Target, small nuclear ribonucleoprotein G from Boreoeutheria: MSKAHPPELKKFMDKKLSLKLNGGRHVQGILRGFDPFMNLVIDECVKMATSGQQNNIGMVVIRGNSIIMLEALERV

Starting design, a 76-residue minibinder: PPRPFYFSDKYPHLTALFLRLHLTAMELVDNNPDGPEIALRFLEENRDKIKEAMRRDGIKGEPIISVDDNDETLRN

The predicted pose of the binder on its target:
């Protein structure tokens, strides 16, 4: 399996996601938009610290090439 | 050229603008020797558009036009 395609991401629209990013970063947020290259607009984005602390950072864009792992936190 | 983008109805103007601006900024980073510097300037030149989209979507506050917390994954 190469990479997720944009139509498959439509199932995750408005769903809370967990994203593992480059550099050991981990964020969670609600998918609000995407493009064919998996660039994502994430709303209510929360940065997850290793201490368990959660920092709400609002709306952000996550570049697709930074995503190591993506999973839905709500029912599929 | 138009691309298939998928957007939630929540904050439609800001979501679309965020994604569009990021795509352009990322192309500048990827295609130029001084890409991060050029991308910074591009984002700053679009400050008024970001403010407009925030107003249209009913979002209060000032736009944060900063690369310090943007796209750090491209800064290796």
């Amino acid at each position: 399996m190469s990479k997720a395609h944009p139509p498959e991401l439509k199932k995750f629209m408005d769903k809370k996601l967990s994203l593992k990013l480059n550099g050991g970063r981990h964020v969670q947020g609600i998918l609000r938009g995407f493009d064919p290259f998996m660039n994502l607009v994430i709303d209510e984005c929360v940065k997850m610290a290793t201490s368990g602390q959660q920092n709400n950072i609002g709306m952000v864009v996550i570049r697709g090439n930074s995503i190591i792992m993506l999973e839905a936190l709500e029912r599929v | 050229p138009p691309r298939p983008f998928y957007f939630s109805d929540k904050y439609p103007h800001l979501t679309a603008l965020f994604l569009r601006l990021h795509l352009t900024a990322m192309e500048l980073v990827d295609n130029n020797p001084d890409g991060p510097e050029i991308a910074l300037r591009f984002l700053e030149e679009n400050r008024d558009k970001i403010k407009e989209a925030m107003r249209r979507d009913g979002i209060k506050g000032e736009p944060i036009i900063s690369v310090d917390d943007n796209d750090e994954t491209l800064r290796n």

The site centres on the target strands carrying R32 to D35, N39 to D43 and I57 to I62. It offers nonpolar side chains such as F34, V41, M59 and V61, with P36 and F37 in an adjoining loop and charged residues including D14, R25 and R63. The binder meets it with an N-terminal loop, its first helix and its second strand. Every structure and binding outcome here is computed, not measured.

## Variant 1: P4H, Y6I, F18N, M26E

Binder P4, F18 and M26 touch target P36, V61 and R63, respectively. Binder Y6 lies against target K10 and F34, sharing a backbone hydrogen bond with F34. Are these four mutations a predicted gain, loss or wash?

Result: A loss. The variant cannot be placed reliably on the target, and no single mutation can be blamed.

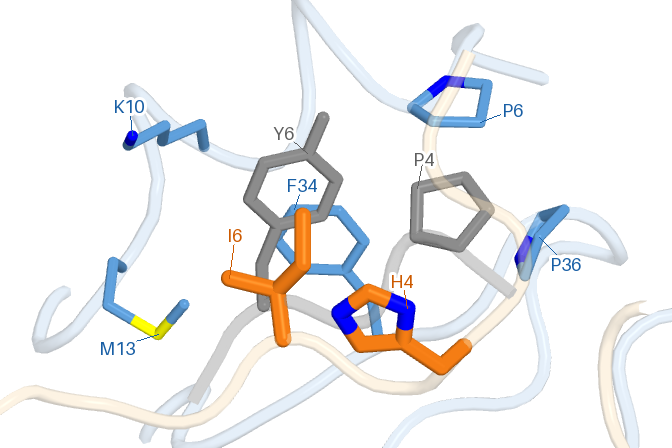
Y6I and P4H near target K10, F34 and P36, with old side chains gray, new ones orange and target residues blue. Each close-up shows one of several predicted models, with close polar atoms joined by dashes; some don't hold up in repeat predictions, and the text doesn't count them.

## Variant 2: R3Q, Y6V, K10E, L19F

Binder R3 has no steady contact, Y6 meets target K10 and F34, and the binder's own K10 lies against target R32. Binder L19 touches target F34, D35, N39 and V41. Might this variant be expected to bind more poorly?

Result: Yes, poorer binding is expected. No dependable arrangement of the complex emerges, so the cause stays open.

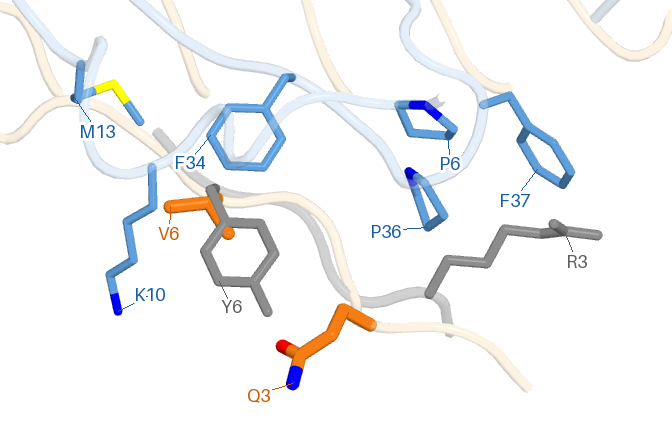
Y6V and R3Q near target K10, F34, P36 and F37.

## Variant 3: Y6F, S8F, K10Y, M26D

Binder S8 touches target M13 and R32, and hydrogen-bonds to D14 and the R32 backbone. Binder Y6 meets target K10 and F34, while binder K10 and M26 meet target R32 and R63. How does predicted binding shift, if at all, when all four change?

Result: It shifts downward. The binder's placement is uncertain, and the four effects cannot be separated.

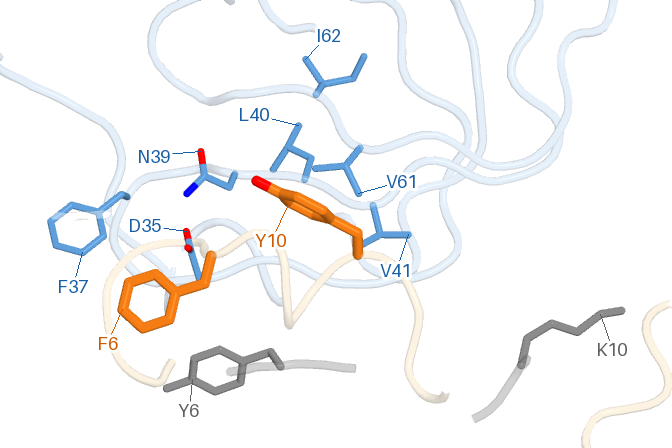
K10Y and Y6F, with the variant laid onto the earlier design's pose and target D35, F37, N39, V41 and V61 among the residues drawn.

## Variant 4: S8M

Only binder S8 changes, in the loop beside target M13, D14 and R32. Is complex formation predicted to be favoured or disfavoured by S8M?

Result: Disfavoured. There is no trustworthy structure to inspect, but methionine is longer and lacks serine's hydroxyl, so it probably suits this polar spot poorly.

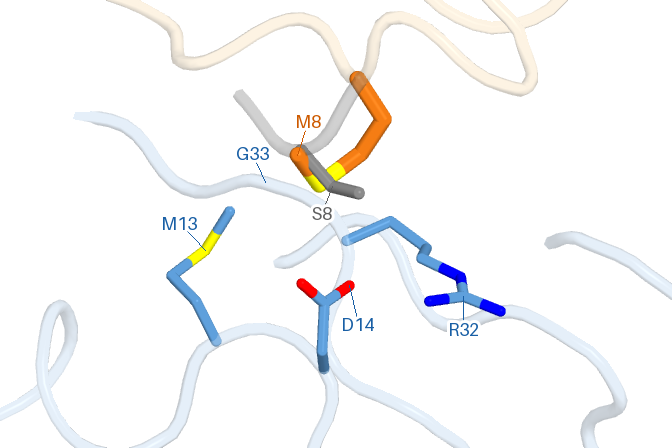
S8M beside target M13, D14, R32 and G33.

## Variant 5: F5K, F18Y, L23P, L74F

Binder F5 rests against target D35 and P36, and binder F18 against target V61. Binder L23 only grazes target D35 and N39, while binder L74 has no consistent partner. Is the prediction a gain, a loss or a wash?

Result: A loss, with no well-defined complex. Proline may disrupt the binder's helix, though its effect is not isolated. The start remains the best design so far.

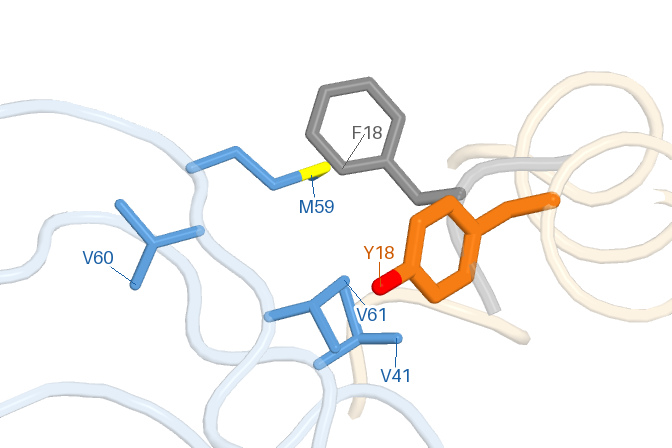
F18Y near target V41, M59, V60 and V61, with the variant laid onto the earlier design's pose.

## Variant 6: E72I

Binder E72, in the second strand, forms a salt bridge with target R25. Might E72I be expected to weaken binding?

Result: No; it should bind far better, and E72I is carried forward. The salt bridge gives way to a backbone hydrogen bond with target V61. Binder H22 also gains contact with target N39, and binder D71 with target V60. Isoleucine favours extended strands, so it plausibly helps the two backbones pair.

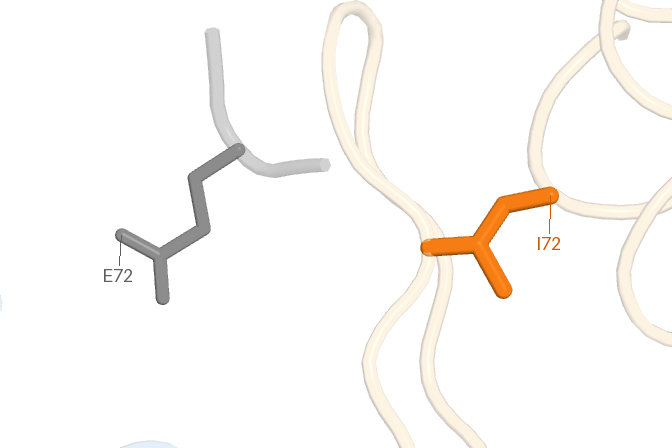
E72I, with the old binder laid onto the new pose and no target residue close enough to be drawn.

## Variant 7: T15M

Binder T15, in the helix, sits against target R32 and V41. Which way, if any, does T15M move predicted binding?

Result: Sharply downward. Methionine keeps both contacts and reaches target M59, while binder F18 gains target V41 and binder H22 hydrogen-bonds to target D35. However, binder L19 loses target F34 and N39, and binder R3 loses target P36. The longer side chain may unseat the helix.

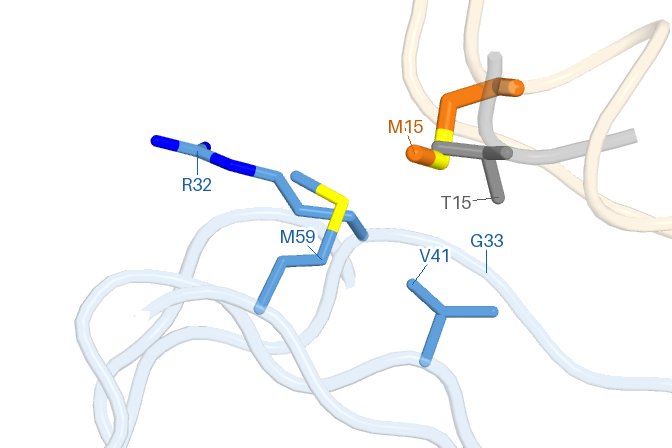
T15M among target R32, G33, V41 and M59.

## Variant 8: S8Y

Tyrosine replaces the binder serine that hydrogen-bonds to target D14 and R32. Does S8Y favour or disfavour the modelled complex?

Result: It disfavours it. Both hydrogen bonds vanish, and the ring only brushes target M13 and R32. Binder Y6 loses target K10 and its backbone bond to F34, while binder D9 approaches the like-charged target D14. Bulk here seems to displace the loop.

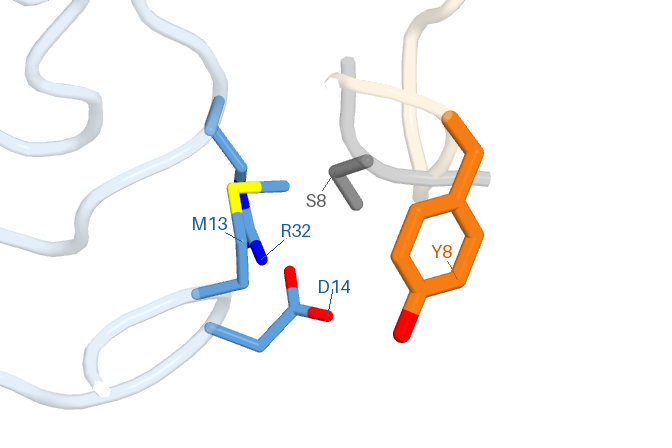
S8Y beside target M13, D14 and R32.

## Variant 9: F5R, S8F, F18V, T73W

Binder F5 meets target D35 and P36, and binder S8 meets target M13, D14 and R32. Binder F18 now covers target M59 to V61, and binder T73 touches target I57 and V60. A quick check on the prediction: gain, loss or wash?

Result: Loss. Binder W73 keeps threonine's partners, V18 retains only target V61, and binder R5 and F8 make scant contact. Although binder F7 gains target F34, binder Y6 loses its backbone bond there. The resemblance to S8Y suggests that S8F contributes, without proving it.

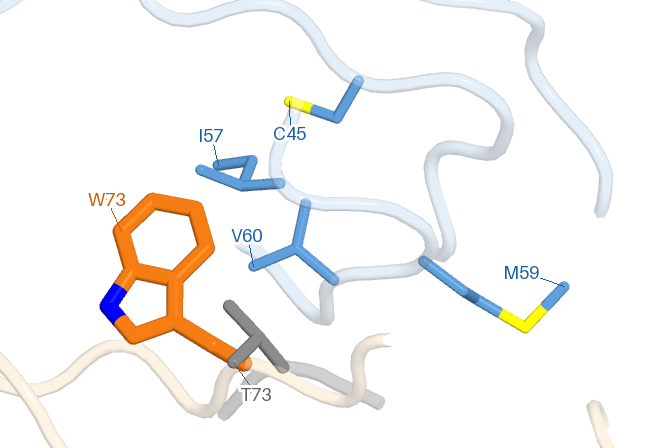
T73W near target C45, I57, M59 and V60.

## Variant 10: K10D

Binder K10 lies against target R32, putting two positive charges together. Should K10D be expected to bind more poorly?

Result: Yes, far poorer binding is expected. Aspartate forms a salt bridge with target R32 but also sits near the negative target D14. That repulsion, with the loss of lysine's packing, may outweigh the new attraction.

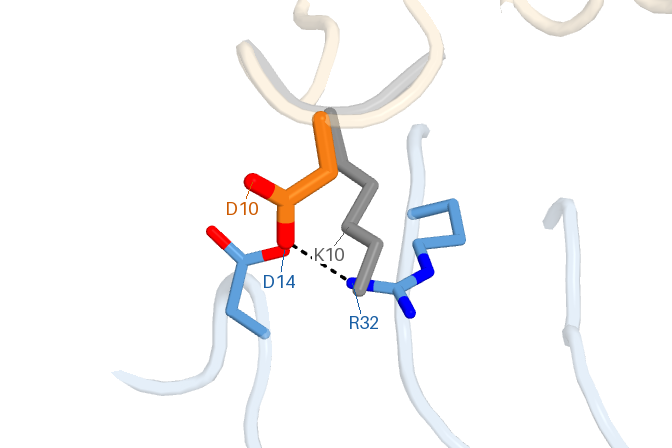
K10D with target D14 and R32.

## Variant 11: H22F

Binder H22, in the helix, contacts target N39, V61 and R63. How does computed binding shift, if at all, with H22F?

Result: It shifts far downward. Phenylalanine keeps the same neighbours, but binder F5, L19 and D71 lose target P36, N39 and V60, respectively. Histidine's smaller, polar ring probably fits better beside asparagine and arginine.

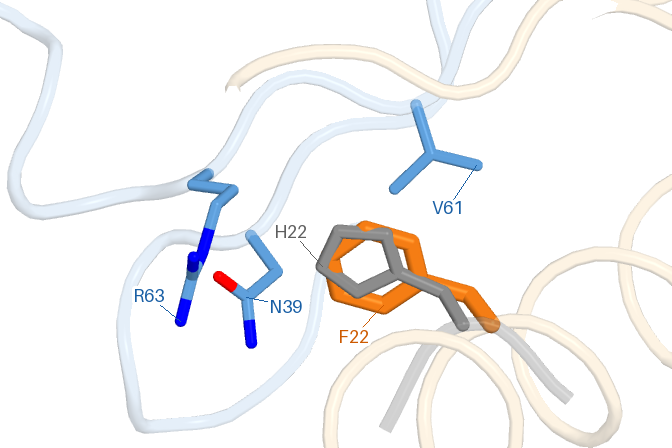
H22F among target N39, V61 and R63.

## Variant 12: L74W

Binder L74 shares a backbone hydrogen bond with target M59. Is complex formation predicted to be helped or hindered by L74W?

Result: Strongly hindered. Tryptophan keeps the bond and adds packing against target M59. Elsewhere, binder P4 and F18 gain target P36 and V41, while binder L19 and D71 lose target N39 and V60. These mixed changes do not clearly explain so large a drop.

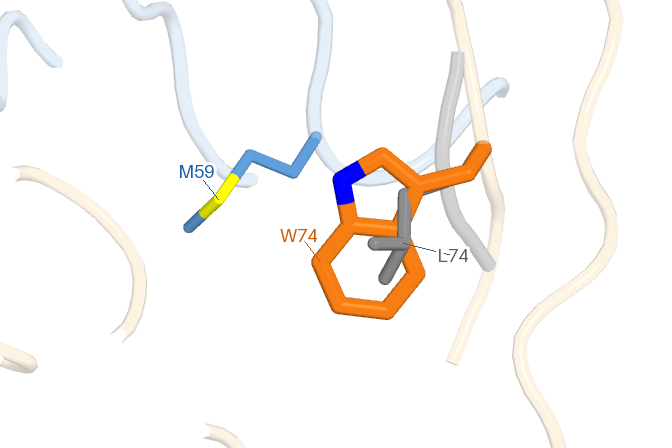
L74W beside target M59.

## Variant 13: F18L

Binder F18 projects from the helix onto target M59, V60 and V61. Is F18L a predicted gain, loss or wash?

Result: A large gain, and F18L joins E72I in the best design so far. Leucine contacts target M59 and V61, while binder L23, D69 and D71 gain target F37, R25 and I62, respectively. A smaller but still substantial nonpolar side chain may let the surrounding interface settle closer.

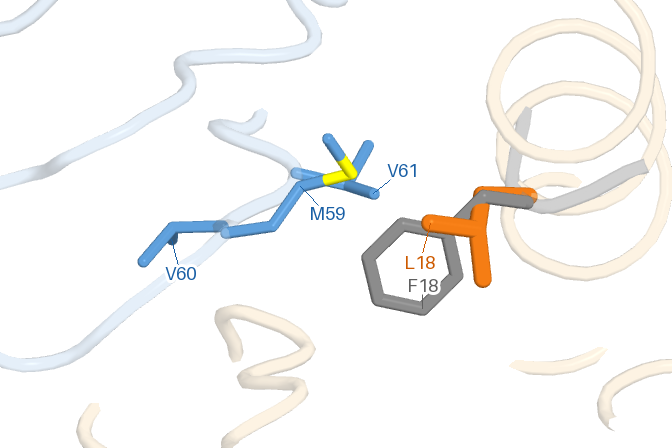
F18L against target M59, V60 and V61.

## Variant 14: R3I, F5V, F7V, D71I

In the binder's loop, R3 touches target P36, F5 touches target D35 and P36, and F7 skims target M13, R32 and G33. Binder D71 forms a salt bridge with target R25 and meets V60 and I62. Might these mutations be expected to weaken binding?

Result: No; binding should improve, and all four are carried forward. Binder I3 covers target P36 and F37, binder V5 and V7 make only light contact, and binder I71 keeps target V60. Binder L19 gains target G33, binder N70 gains target R63, and binder D69 forms a backbone hydrogen bond to target R25. Nonpolar packing at position 3 may help, but no mutation earns individual credit.

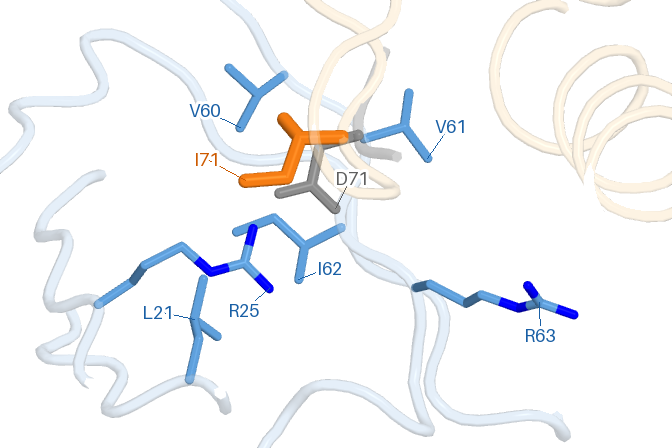
D71I near target R25, V60, I62 and R63.

## Variant 15: T73I

Binder T73 rests on target I57 and V60. Does predicted binding shift with T73I?

Result: Not appreciably, so threonine stays. Isoleucine touches only target V60. Both side chains are beta-branched and suit a strand, which may explain the tolerance.

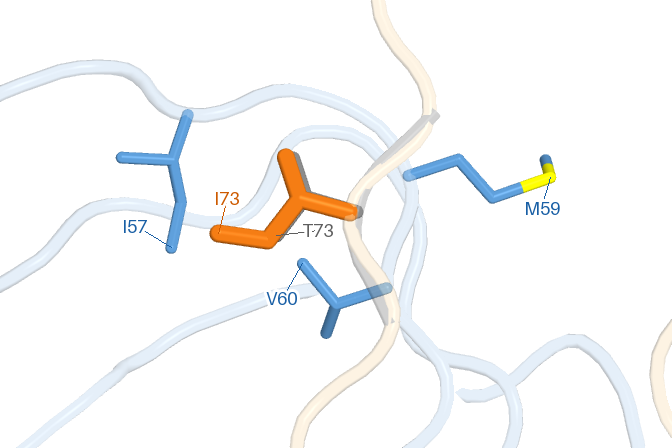
T73I near target I57, M59 and V60.

## Variant 16: N70W

Binder N70, in the loop before the second strand, touches target R63. Is the modelled complex favoured or disfavoured by N70W?

Result: Neither, and the mutation is not kept. Tryptophan meets target R25 and S66, and its backbone pairs with that of target R63, but binder D69 loses its hydrogen bond to target R25. The changes may roughly cancel.

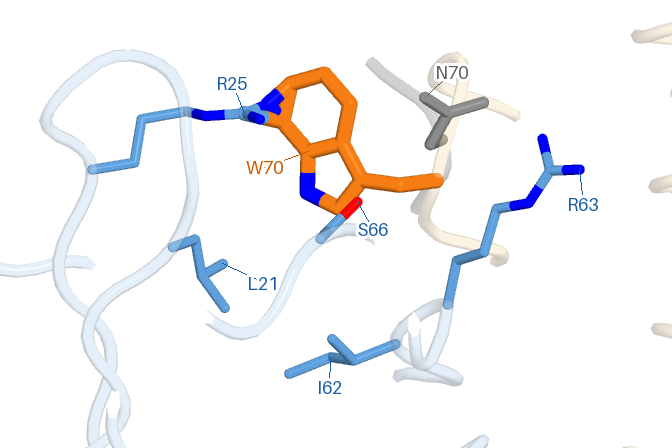
N70W near target L21, R25, R63 and S66.

## Variant 17: N70D

The same binder asparagine, beside target R63, becomes aspartate. Does the prediction show a gain, a loss or a wash?

Result: A wash, so asparagine stays. Aspartate makes a salt bridge with target R25 and a hydrogen bond with S66. Binder I71 and R75 gain contacts with target I62 and N56, but the bond from binder D69 to target R25 again disappears. This loop seems to have several comparable arrangements.

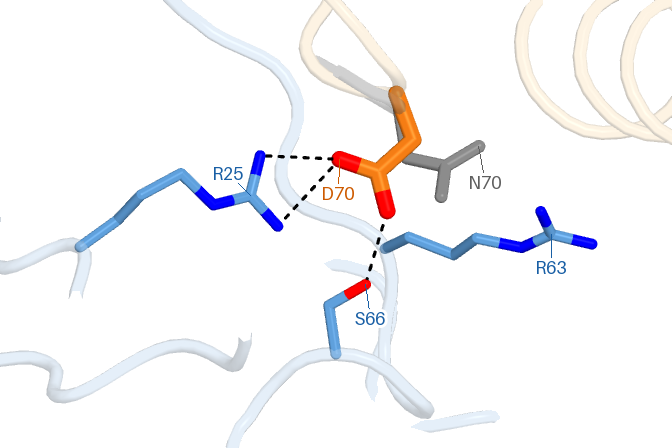
N70D with target R25, R63 and S66.

## Variant 18: I71G

Binder I71 leans on target V60. Might removing its side chain with I71G be expected to weaken binding?

Result: No; binding should be similar, and isoleucine is retained. Glycine only grazes target V61 and R63. Binder D69 and N70 trade earlier contacts for backbone hydrogen bonds with target R63, and binder H22 hydrogen-bonds to target N39, perhaps compensating for the lost packing.

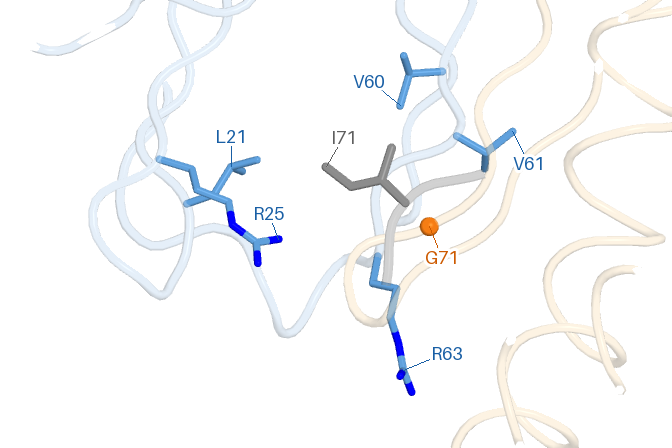
I71G near target R25, V60, V61 and R63.

## Variant 19: I72D

Binder I72 now both presses against target V61 and pairs with its backbone. How, if at all, does I72D shift predicted binding?

Result: Downward. The backbone bond survives, but the packing is lost. Binder I71 gains target I62, while binder D69 loses its bond to target R25 and binder N70 leaves target R63. Together with E72I, this suggests that the position prefers a nonpolar strand former to an acid.

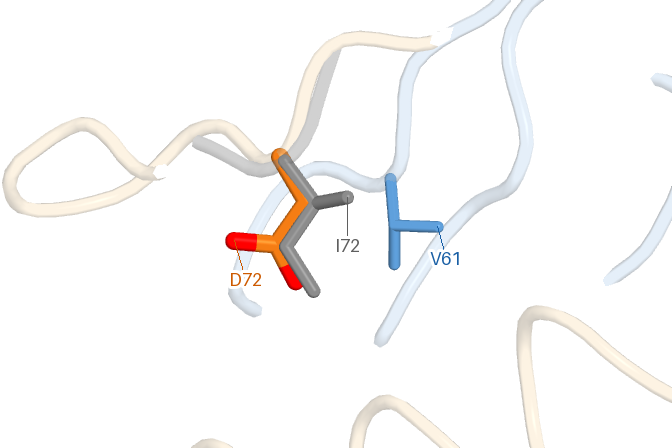
I72D beside target V61.

## What the target wants

The overall best is variant 14, which carries R3I, F5V, F7V, F18L, D71I and E72I. It is predicted to bind far better than the start, with a confidently modelled interface.

Final design: PPIPVYVSDKYPHLTALLLRLHLTAMELVDNNPDGPEIALRFLEENRDKIKEAMRRDGIKGEPIISVDDNIITLRN

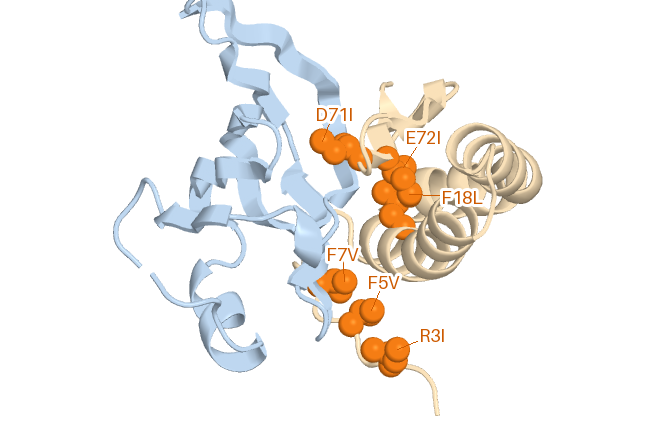
The whole final complex, with the target pale blue, the binder pale orange and side chains that differ from the start as orange spheres.

The predictions favour a binder strand whose positions 72 and 74 pair with the backbone of target V61 and M59. Isoleucine is preferred to an acid at 72, and leucine to tryptophan at 74. Binder positions 70, 71 and 73 tolerate the single mutations tried.

Along the binder's helix, they favour fit over bulk: threonine at 15 against target R32 and V41, leucine at 18 against target M59 and V61, and histidine at 22 beside target N39 and R63. Methionine at 15 and phenylalanine at 18 or 22 are best avoided. Binder L19, M26 and D30 also line the interface, though none is tested alone.

In the binder's N-terminal loop, they favour a small hydrogen-bonding serine at 8, with the backbones of binder Y6 and S8 paired to target F34 and R32. Large residues at binder position 8 and aspartate at 10 are disfavoured. Aliphatic residues at binder positions 3, 5, 7 and 71 are supported only as a group. Throughout, an extra contact or salt bridge does not by itself improve predicted binding, so each side chain should be judged by how the whole interface accommodates it.